The site on this HTH TetR-type domain-containing protein poses a mixed chemical problem. Its helices expose leucine, methionine and phenylalanine side chains, with charged and polar groups scattered among them, so a binder has to cover greasy surface without burying a charge that has no partner.

The target sequence is: MPPEQRRAAIIEATLPLIHRHGTAVTTRQVAEASRVAEGTIFRVFDSLQDLVEATIVSAFSREKLLEMLEGVDLGPDLETKTRSTLSLLTRHLDTIRSLMMAIHHTQGHPDHCIKDELEARRLELDGWLSERFAEHADELRFSPTQYVSFLRLLATGSVLHLDTEIDLDTAASMALGGALRKDQL

The starting 90-residue minibinder is: SRVERIREILFDILFFVFVNLDGDDDDDDDDDDDDDDVIFRLKKAIFSSALERAEREVKELDDDDDDDVKEVRFQLRIFISFYDRVFSRR

Predicted structure:
Amino acid sequence: MPPEQRRAAIIEATLPLIHRHGTAVTTRQVAEASRVAEGTIFRVFDSLQDLVEATIVSAFSREKLLEMLEGVDLGPDLETKTRSTLSLLTRHLDTIRSLMMAIHHTQGHPDHCIKDELEARRLELDGWLSERFAEHADELRFSPTQYVSFLRLLATGSVLHLDTEIDLDTAASMALGGALRKDQL
Amino acid sequence: SRVERIREILFDILFFVFVNLDGDDDDDDDDDDDDDDVIFRLKKAIFSSALERAEREVKELDDDDDDDVKEVRFQLRIFISFYDRVFSRR
């Protein structure tokens, strides 16, 4: 019954609607999904826009990041970890891009709160990845942190379709070939 | 349309900034390794390439009184200013 629990429940009910309807979600759809009256929604949120933004910010929460990483095993060797990481980052960044598009089309301007959430999650995810590449540092010409940043840039390029037809397997092979110490080739 | 194509490029730049670059640009923390950092140089090249694409499309616009044209020109100037602050001051 606390206001915080009601707010969270409405957000959880709204997230699937954003995935399905994007910018077309309506207050009535939210009310039906949340099993509350439309008036109740506006006692908790100032507008439908505020609800949509809160839902998208919740989608970038630490809890959602941990859920994505639950049970993930990147594999034992550098090549397998590279492929797994590139795949993981591409899916993650594609999800971020889709949600940012929903905000952008609804409001037409960036939201600094989402920027802060995204920065925090990036630091957390890249740290998690860097730890898993640390055991391979002697195979790499770059630090594990630099390598993770490079794989993130490749995944960004894949998500943005930078006019390339290089698939992820090829991108991983090129990344590995460029990053291996000369005595490891 | 051309305006819509420019909006897509500008959105892609925004996305790139949000997922690859730090948000606090008032922190004048010059890391001496940035200029020799391959990752920093790659980010600069990617951003520059996207800006050049947007600039080429904007140069083909011919209705300066159109509100949508004014908007995309303004957004492009913001990204150029951001690029200069982050990458060209080094």
């Amino acid at each position: 019954m606390p206001p915080e629990q009601r707010r969270a429940a409405i957000i959880e009910a709204t997230l699937p609607l954003i995935h399905r309807h994007g910018t077309a979600v309506t207050t009535r759809q939210v009310a039906e999904a949340s099993r509350v009256a439309e008036g109740t929604i506006f006692r908790v949120f100032d507008s439908l826009q505020d609800l949509v933004e809160a839902t998208i910010v919740s989608a970038f929460s630490r809890e959602k990041l941990l859920e994505m990483l639950e049970g993930v095993d990147l594999g034992p060797d550098l090549e397998t970890k590279t492929r797994s990481t590139l795949s993981l980052l591409t899916r993650h960044l594609d999800t971020i891009r889709s949600l940012m598009m929903a905000i952008h089309h609804t409001q037409g301007h960036p939201d600094h709160c989402i920027k802060d959430e995204l920065e925090a999650r990036r630091l957390e995810l890249d740290g998690w990845l860097s730890e898993r590449f640390a055991e391979h540092a002697d195979e790499l010409r770059f630090s594990p942190t630099q390598y993770v940043s490079f794989l993130r840039l490749l995944a960004t390029g894949s998500v943005l379709h930078l006019d390339t037809e290089i698939d992820l397997d090829t991108a991983a092979s090129m990344a590995l070939g460029g990053a291996l110490r000369k005595d490891q080739l | 349309s051309r305006v819509e194509r420019i909006r897509e490029i500008l959105f892609d730049i925004l996305f790139f900034v949000f997922v690859n670059l730090d948000g606090d640009d008032d922190d004048d923390d010059d890391d001496d390794d940035d200029d020799d950092d391959v990752i920093f140089r790659l980010k600069k090249a990617i951003f520059s390439s996207a800006l050049e694409r947007a600039e080429r499309e904007v140069k083909e616009l011919d209705d300066d009184d159109d509100d949508d044209v004014k908007e995309v020109r303004f957004q492009l100037r913001i990204f150029i200013s951001f690029y200069d602050r982050v990458f060209s001051r080094r």

All structures and effects here come from structure prediction, and none reflects a binding experiment. Each candidate is compared with the baseline, the best design so far. Mutations are always in the binder, and every residue mentioned with a number above 90 is the target's.

At the start, the binder's first helix sets Phe15 against target Leu93, Ile96, Arg97, Met100, Val159 and Leu160. Its second helix lies along target Phe150 and Leu153.

## Candidate 1

With Asp12 to Leu, Phe18 to Trp and Gly23 to Lys, predicted binding is much weaker. No reliable pose emerges, so the new contacts are unknown. Leucine cannot keep Asp12's salt bridge to target Arg97, which is one plausible cause.

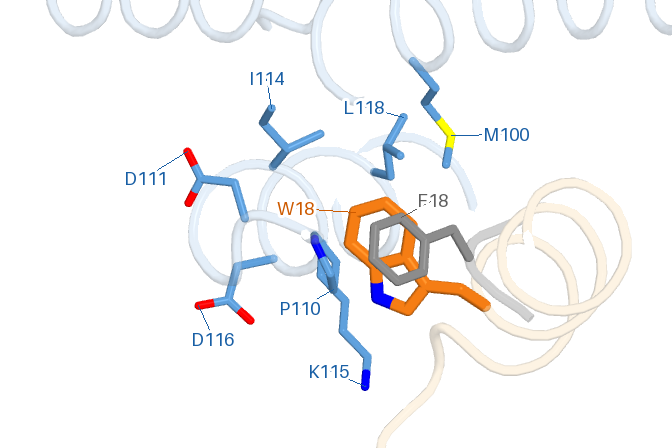
Phe18 to Trp, overlaid on the earlier pose near target Met100, Lys115 and Leu118, with the old side chain gray, the new one orange and target residues blue. In every panel, a dashed line is a polar contact in that particular model; only those that persist from model to model count as bonds in the text.

## Candidate 2

Asp12 to Val, Phe18 to Val, Val19 to Leu and Ile39 to Ser are predicted to impair binding severely. Again the binder's placement is uncertain. Losing the charge opposite target Arg97 may matter, as may shrinking the side chain that lies against target Phe150.

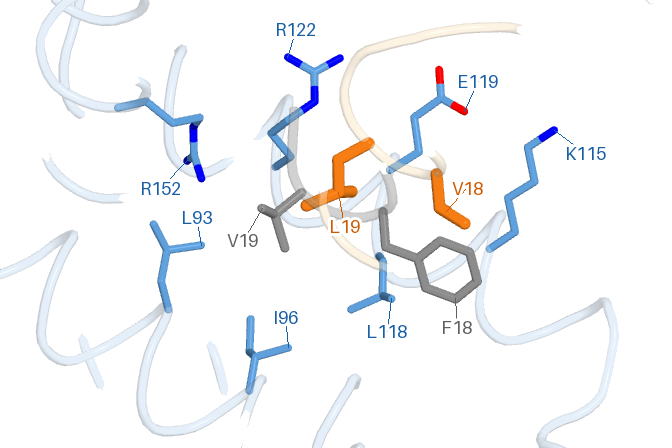
Val19 to Leu and Phe18 to Val, with target Leu93, Ile96, Leu118 and Arg152.

## Candidate 3

With Phe11 to Val, Leu14 to Lys and Val19 to Thr, predicted affinity is higher, and all three enter the baseline. Lys14 keeps leucine's contact with target Met100 and adds a salt bridge to Asp111. Lysine seems suited to this border, having a hydrocarbon stem and a charged tip.

Val11 gives up Arg97 but still meets Met100, Met101 and His104, while Thr19 preserves valine's contacts. Elsewhere, binder Glu4 gains hydrogen bonds to His104 and His105, Glu8 reaches Met101, and Phe16 loosens from Leu153. No single mutation can take the credit.

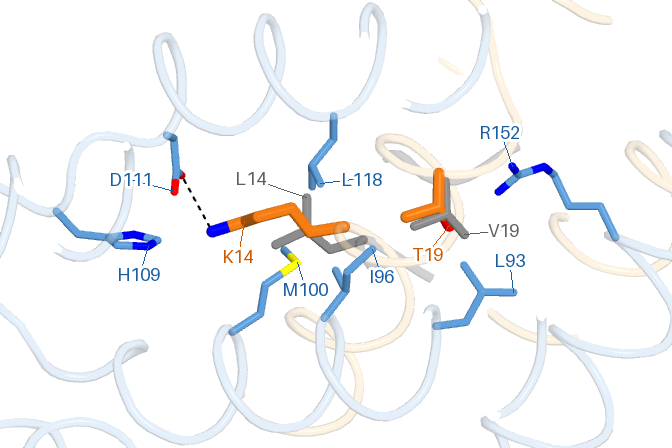
Val19 to Thr and Leu14 to Lys, with target Leu93, Ile96, Met100, Asp111 and Arg152.

## Candidate 4

The predicted effect of Glu4 to Asn, Arg7 to His, Val11 to Lys and Ile39 to His is strongly negative. Lys11 and His39 find hydrogen bonds to the target backbone, but Glu4's bonds to the target histidines disappear, as does the one from Thr19's backbone to Arg152. The new bonds may not repay the cost of placing polar groups on greasy surface.

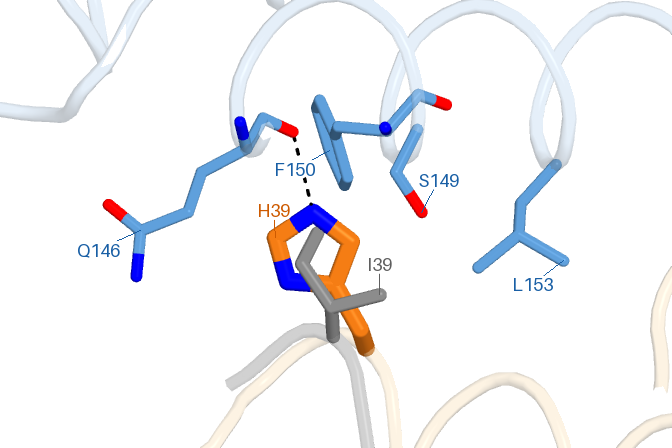
Ile39 to His, with target Gln146, Ser149, Phe150 and Leu153.

## Candidate 5

Asp12 to Pro, Phe18 to Met and Ile39 to Gln give much lower predicted affinity. Pro12 touches target Arg97 without a salt bridge, Met18 has no stable partner, and Gln39 trades Phe150 for a hydrogen bond to Ser149. Proline may also distort the first helix, which would fit the contacts lost by binder Glu4 and Lys14.

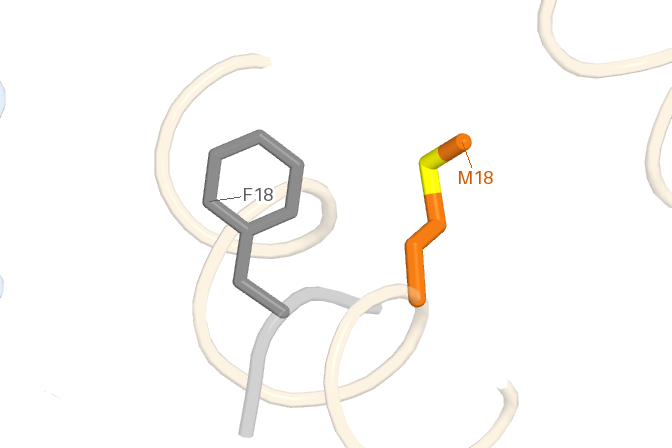
Phe18 to Met, with the old binder overlaid on the new pose and no target residue near enough to draw.

## Candidate 6

Glu8 to Lys, Asp35 to Gly, Ser49 to Lys and Ala50 to Leu are predicted to improve binding, and this becomes the baseline. Lys49 and Leu50 reach target Leu162 and Leu160 respectively, where their shorter predecessors make no lasting contact. Lys8 stays on Met101. Gly35 only grazes the target, but nearby Asp33 and Asp36 gain hydrogen bonds to Gln146, and Phe18 picks up Asp111. Wider hydrophobic coverage and the added polar bonds could both contribute.

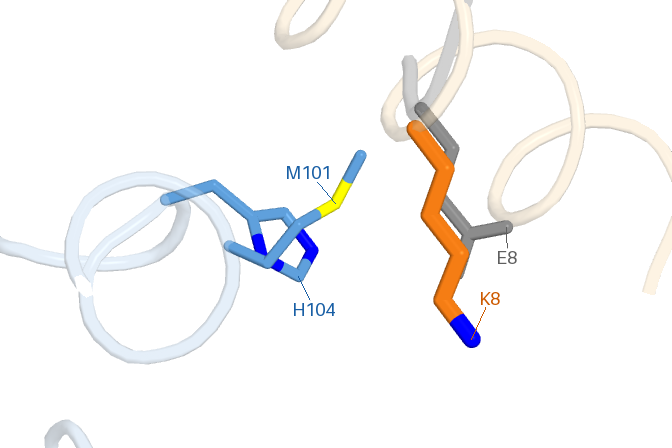
Glu8 to Lys, with target Met101 and His104.

## Candidate 7

Phe16 to Val, Phe18 to Gln and Asp36 to Asn leave predicted binding about the same, so the baseline stays. Phe18 spans target Met100, Asp111, Ile114, Lys115 and Leu118, whereas Gln18 keeps only Leu118. The ring apparently matters less than its reach suggests. Position 16 remains marginal, and Asn36 retains the bond to Gln146.

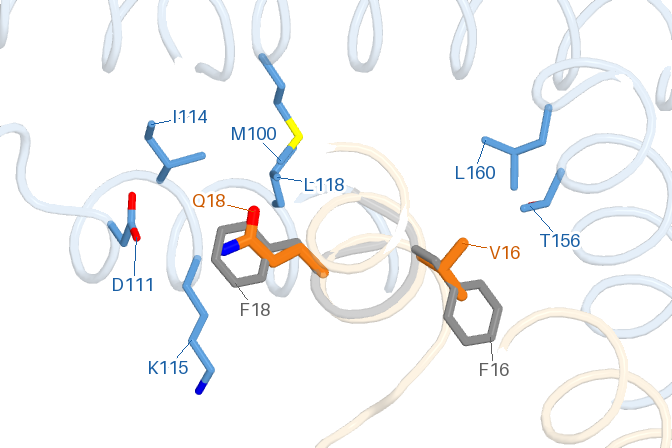
Phe18 to Gln and Phe16 to Val, with target Met100, Leu118, Thr156 and Leu160.

## Candidate 8

Predicted affinity with Lys14 to Leu, Asn20 to Asp, Leu42 to Glu and Lys43 to Leu is far lower. There is no trustworthy pose to inspect. Possible causes include removing the partner of target Asp111 and introducing acids where Asn20 and Leu42 lie against Leu153.

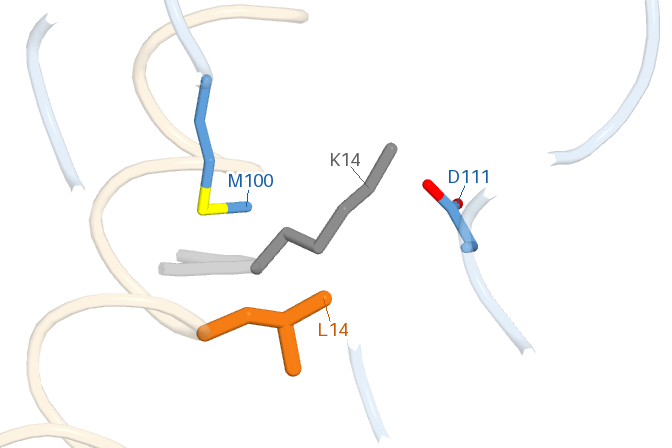
Lys14 to Leu, overlaid on the earlier pose beside target Met100 and Asp111.

## Candidate 9

Thr19 to Glu, Asn20 to Trp and Ile46 to Trp make predicted binding weaker. Both tryptophans find target surface, and Glu19 forms a salt bridge with Arg152. However, position 19 loses its backbone bond to that arginine and its contact with Leu93 and Ile96, while binder Leu42 leaves Phe150. The new charge pair may be a poor exchange for that close fit.

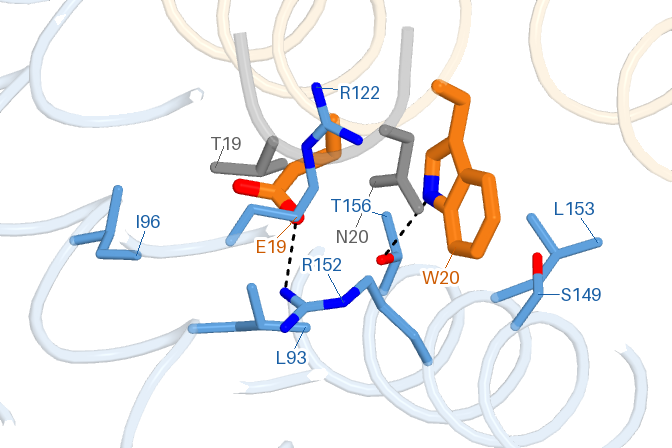
Asn20 to Trp and Thr19 to Glu, with target Leu93, Ile96, Arg152 and Thr156.

## Candidate 10

The predicted effect of Glu4 to Arg, Leu21 to Tyr, Asp22 to Phe and Leu42 to Phe is roughly neutral, and none is kept. Positions 4 and 22 disengage, giving up the histidine hydrogen bonds and a salt bridge to target Arg122. Tyr21 now rests on Arg122 and Phe42 extends to Leu154. Either the changes cancel or these contacts count for little.

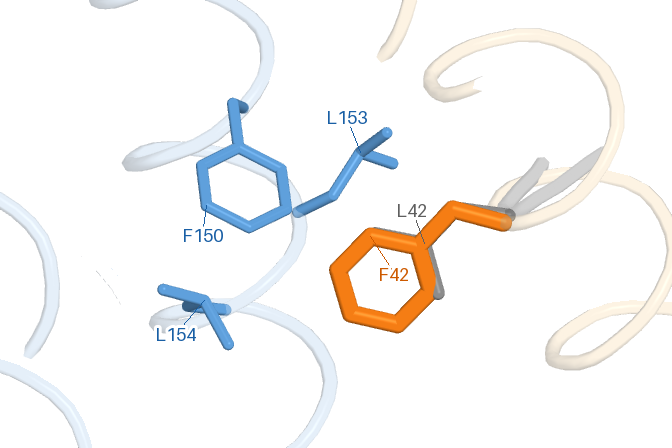
Leu42 to Phe, with target Phe150, Leu153 and Leu154.

## Candidate 11

With Ile6 to Ala, Lys8 to Glu and Phe18 to Asp, predicted affinity is essentially unchanged, and the baseline holds. Position 6 is off the interface, and position 8 meets target Met101 with either charge. Asp18 retains only Lys115 and Leu118. Binder Lys14 also loses its salt bridge to Asp111, a reason not to credit that bridge alone for candidate 3.

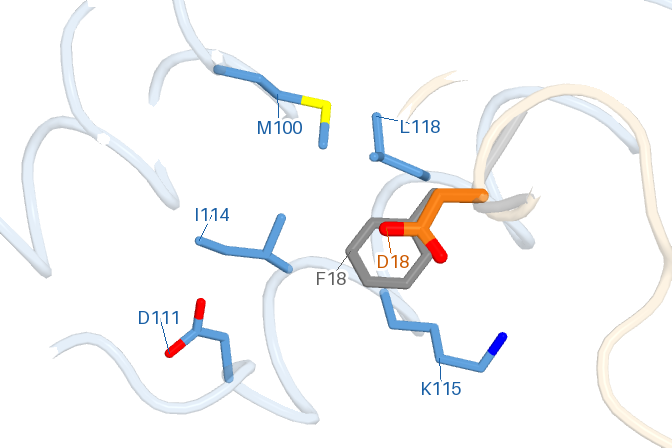
Phe18 to Asp, with target Met100, Asp111, Ile114, Lys115 and Leu118.

## Candidate 12

Phe16 to Tyr, Leu21 to Phe and Arg53 to Ser make little difference to predicted binding and are not adopted. Tyr16 settles on target Thr156, while Phe21 only brushes Arg122. Ser53 drops arginine's hydrogen bonds to the backbone of Leu160 and His161, suggesting that they are dispensable here.

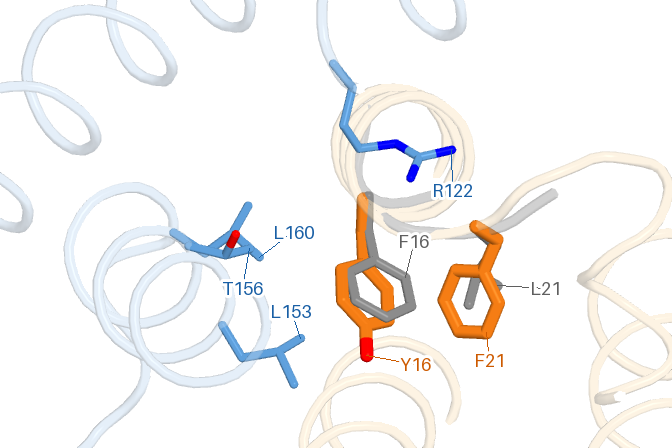
Phe16 to Tyr and Leu21 to Phe, with target Arg122, Leu153, Thr156 and Leu160.

## Candidate 13

Val11 to Leu, Asp12 to Arg and Asp34 to Met are predicted to impair binding. Arg12 replaces the salt bridge to target Arg97 with a like charge, a probable liability. Leu11 also loses Met100, and binder Glu4 and Lys8 let go of His105 and Met101 respectively, so the helix may sit less well. Position 34 stays peripheral.

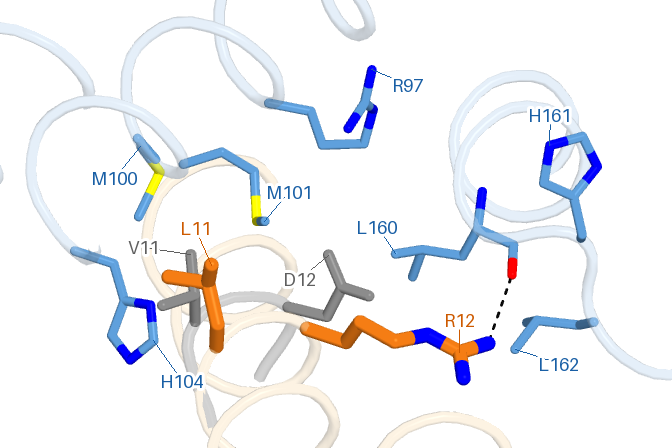
Val11 to Leu and Asp12 to Arg, with target Arg97, Met100, Met101 and Leu160.

## Candidate 14

For Phe18 to Gln, Asn20 to Asp, Asp34 to Gln and Leu50 to Phe, predicted affinity is lower. Asp20 still bonds to target Thr156 and Phe50 adds Leu162, but binder Thr19 loses Ile96 and its backbone bond to Arg152. Since Gln18 is tolerated in candidate 7, suspicion falls more on the new charge at position 20, though Phe50 is not excluded.

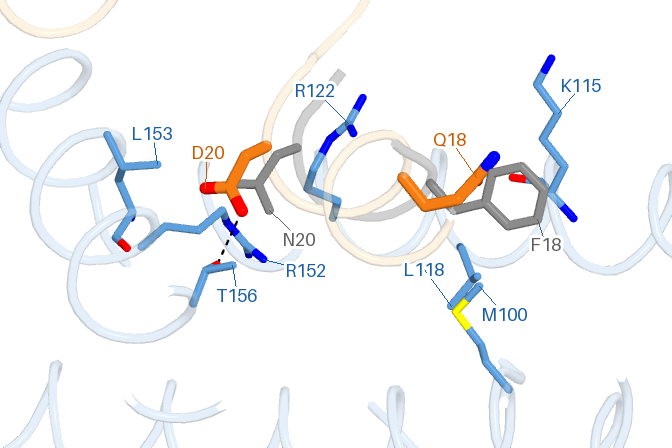
Phe18 to Gln and Asn20 to Asp, with target Leu118, Arg152, Leu153 and Thr156.

## Candidate 15

After Asp22 to Asn, Asp33 to Asn and Asp36 to Ser, predicted binding is comparable, and the baseline is retained. Asn22 sheds both the attraction to target Arg122 and the repulsion from Glu119, which may offset each other. Asn33 keeps its bond to Gln146, Ser36 does not, and binder Asp34 gains a salt bridge to Arg141.

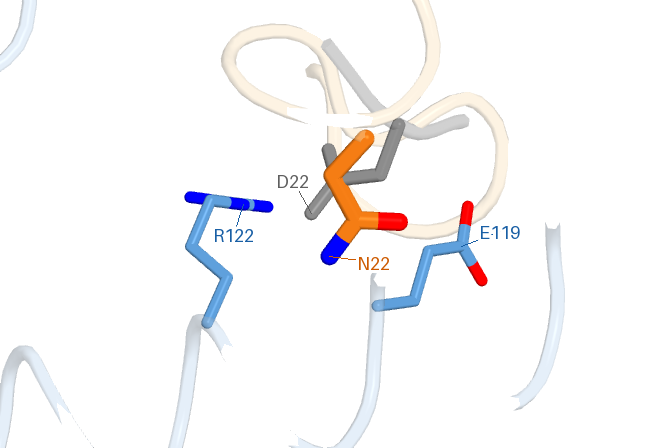
Asp22 to Asn, with target Glu119 and Arg122.

## Candidate 16

Val11 to Glu, Asn20 to Phe and Asp36 to Ser have a strongly negative predicted effect. Glu11 loses target Met100 and Met101, Phe20 cannot hydrogen-bond to Thr156, and binder Thr19 again gives up Ile96 and its bond to Arg152. Ser36 still bonds to Gln146 and is tolerated in candidate 15, so the other mutations are likelier causes.

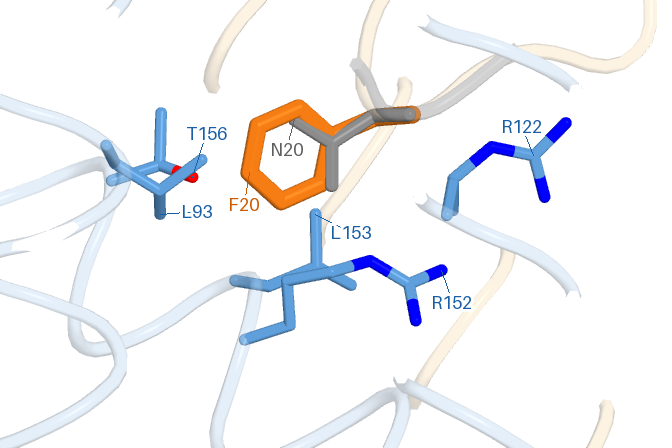
Asn20 to Phe, with target Arg152, Leu153 and Thr156.

## Candidate 17

Combining Asp12 to Arg, Phe15 to Leu, Leu21 to Tyr and Ile39 to Leu makes predicted binding much weaker. The salt bridge to target Arg97 is gone, and Leu15 falls short of Leu93 and Val159. Leu39 adds Phe150, while Tyr21 only skims the surface. An underfilled hydrophobic patch may compound the charge reversal.

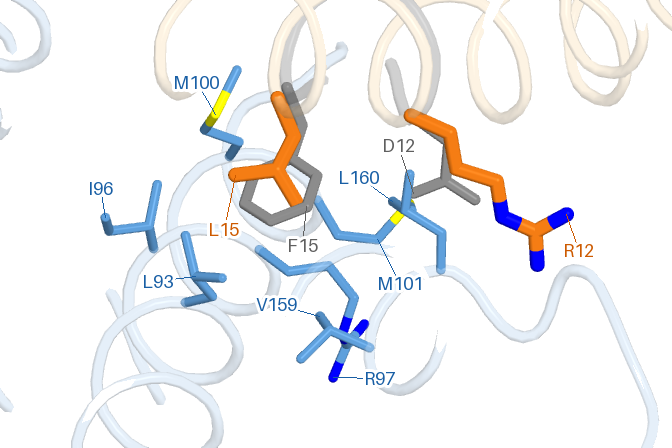
Phe15 to Leu and Asp12 to Arg, with target Leu93, Ile96, Arg97, Val159 and Leu160.

## Candidate 18

Glu4 to Ile, Asp22 to Gly, Asp34 to Asn and Gly35 to Ala leave predicted affinity about level and are not carried forward. Ile4 and Asn34 make no lasting contact, Gly22 bonds to target Arg122 through its backbone, and Ala35 rests against Phe142 and Gln146. As in candidate 10, the acids at positions 4 and 22 look replaceable.

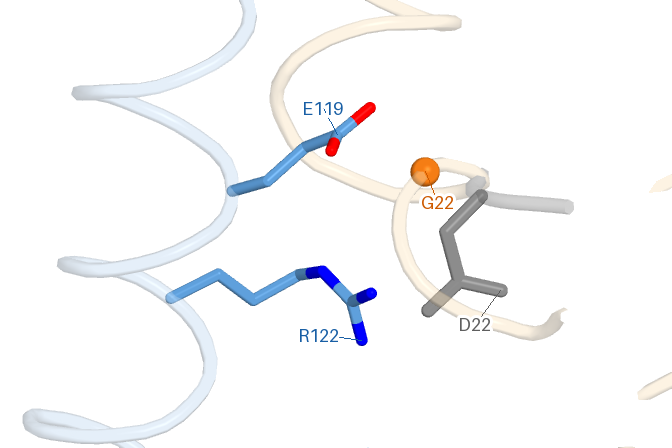
Asp22 to Gly, with target Glu119 and Arg122.

## What the predictions favor

The best design overall is candidate 6, with stronger predicted binding than the start and a confidently modelled interface. It carries Glu8 to Lys, Phe11 to Val, Leu14 to Lys, Val19 to Thr, Asp35 to Gly, Ser49 to Lys and Ala50 to Leu.

Its sequence is: SRVERIRKILVDIKFFVFTNLDGDDDDDDDDDDDGDDVIFRLKKAIFSKLLERAEREVKELDDDDDDDVKEVRFQLRIFISFYDRVFSRR

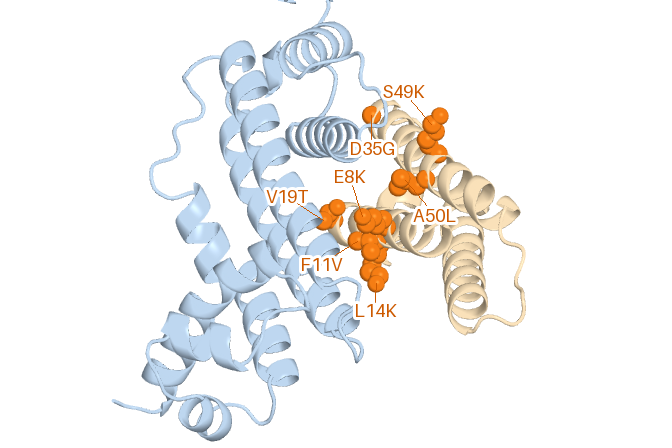
The final complex, with the target pale blue, the binder pale orange and side chains that differ from the start as orange spheres.

Because mutations always arrive in groups, the preferences at each position are inferences. On the binder's first helix, the predictions favor a compact hydrophobe at 11 against target Met100 and Met101, an acid at 12 facing Arg97, and phenylalanine at 15 filling the patch between Leu93 and Val159. Lysine fits at 14, between Met100 and Asp111. A small branched residue at 19 and a neutral asparagine at 20 appear to support the hydrogen bonds to Arg152 and Thr156.

On the second helix, they favor isoleucine at 39, hydrophobes at 42 and 46 over target Phe150 and Leu153, and side chains at 49 and 50 long enough to reach Leu162 and Leu160. Binder positions 4, 8, 16, 21, 22 and 33 to 36 look more permissive, and 18 accepts smaller polar residues.

The predictions argue against removing or reversing the charge at 12, shrinking Phe15, putting charges at 11, 19 or 42, making 39 polar, or replacing Asn20 with an acid or a bulky aromatic.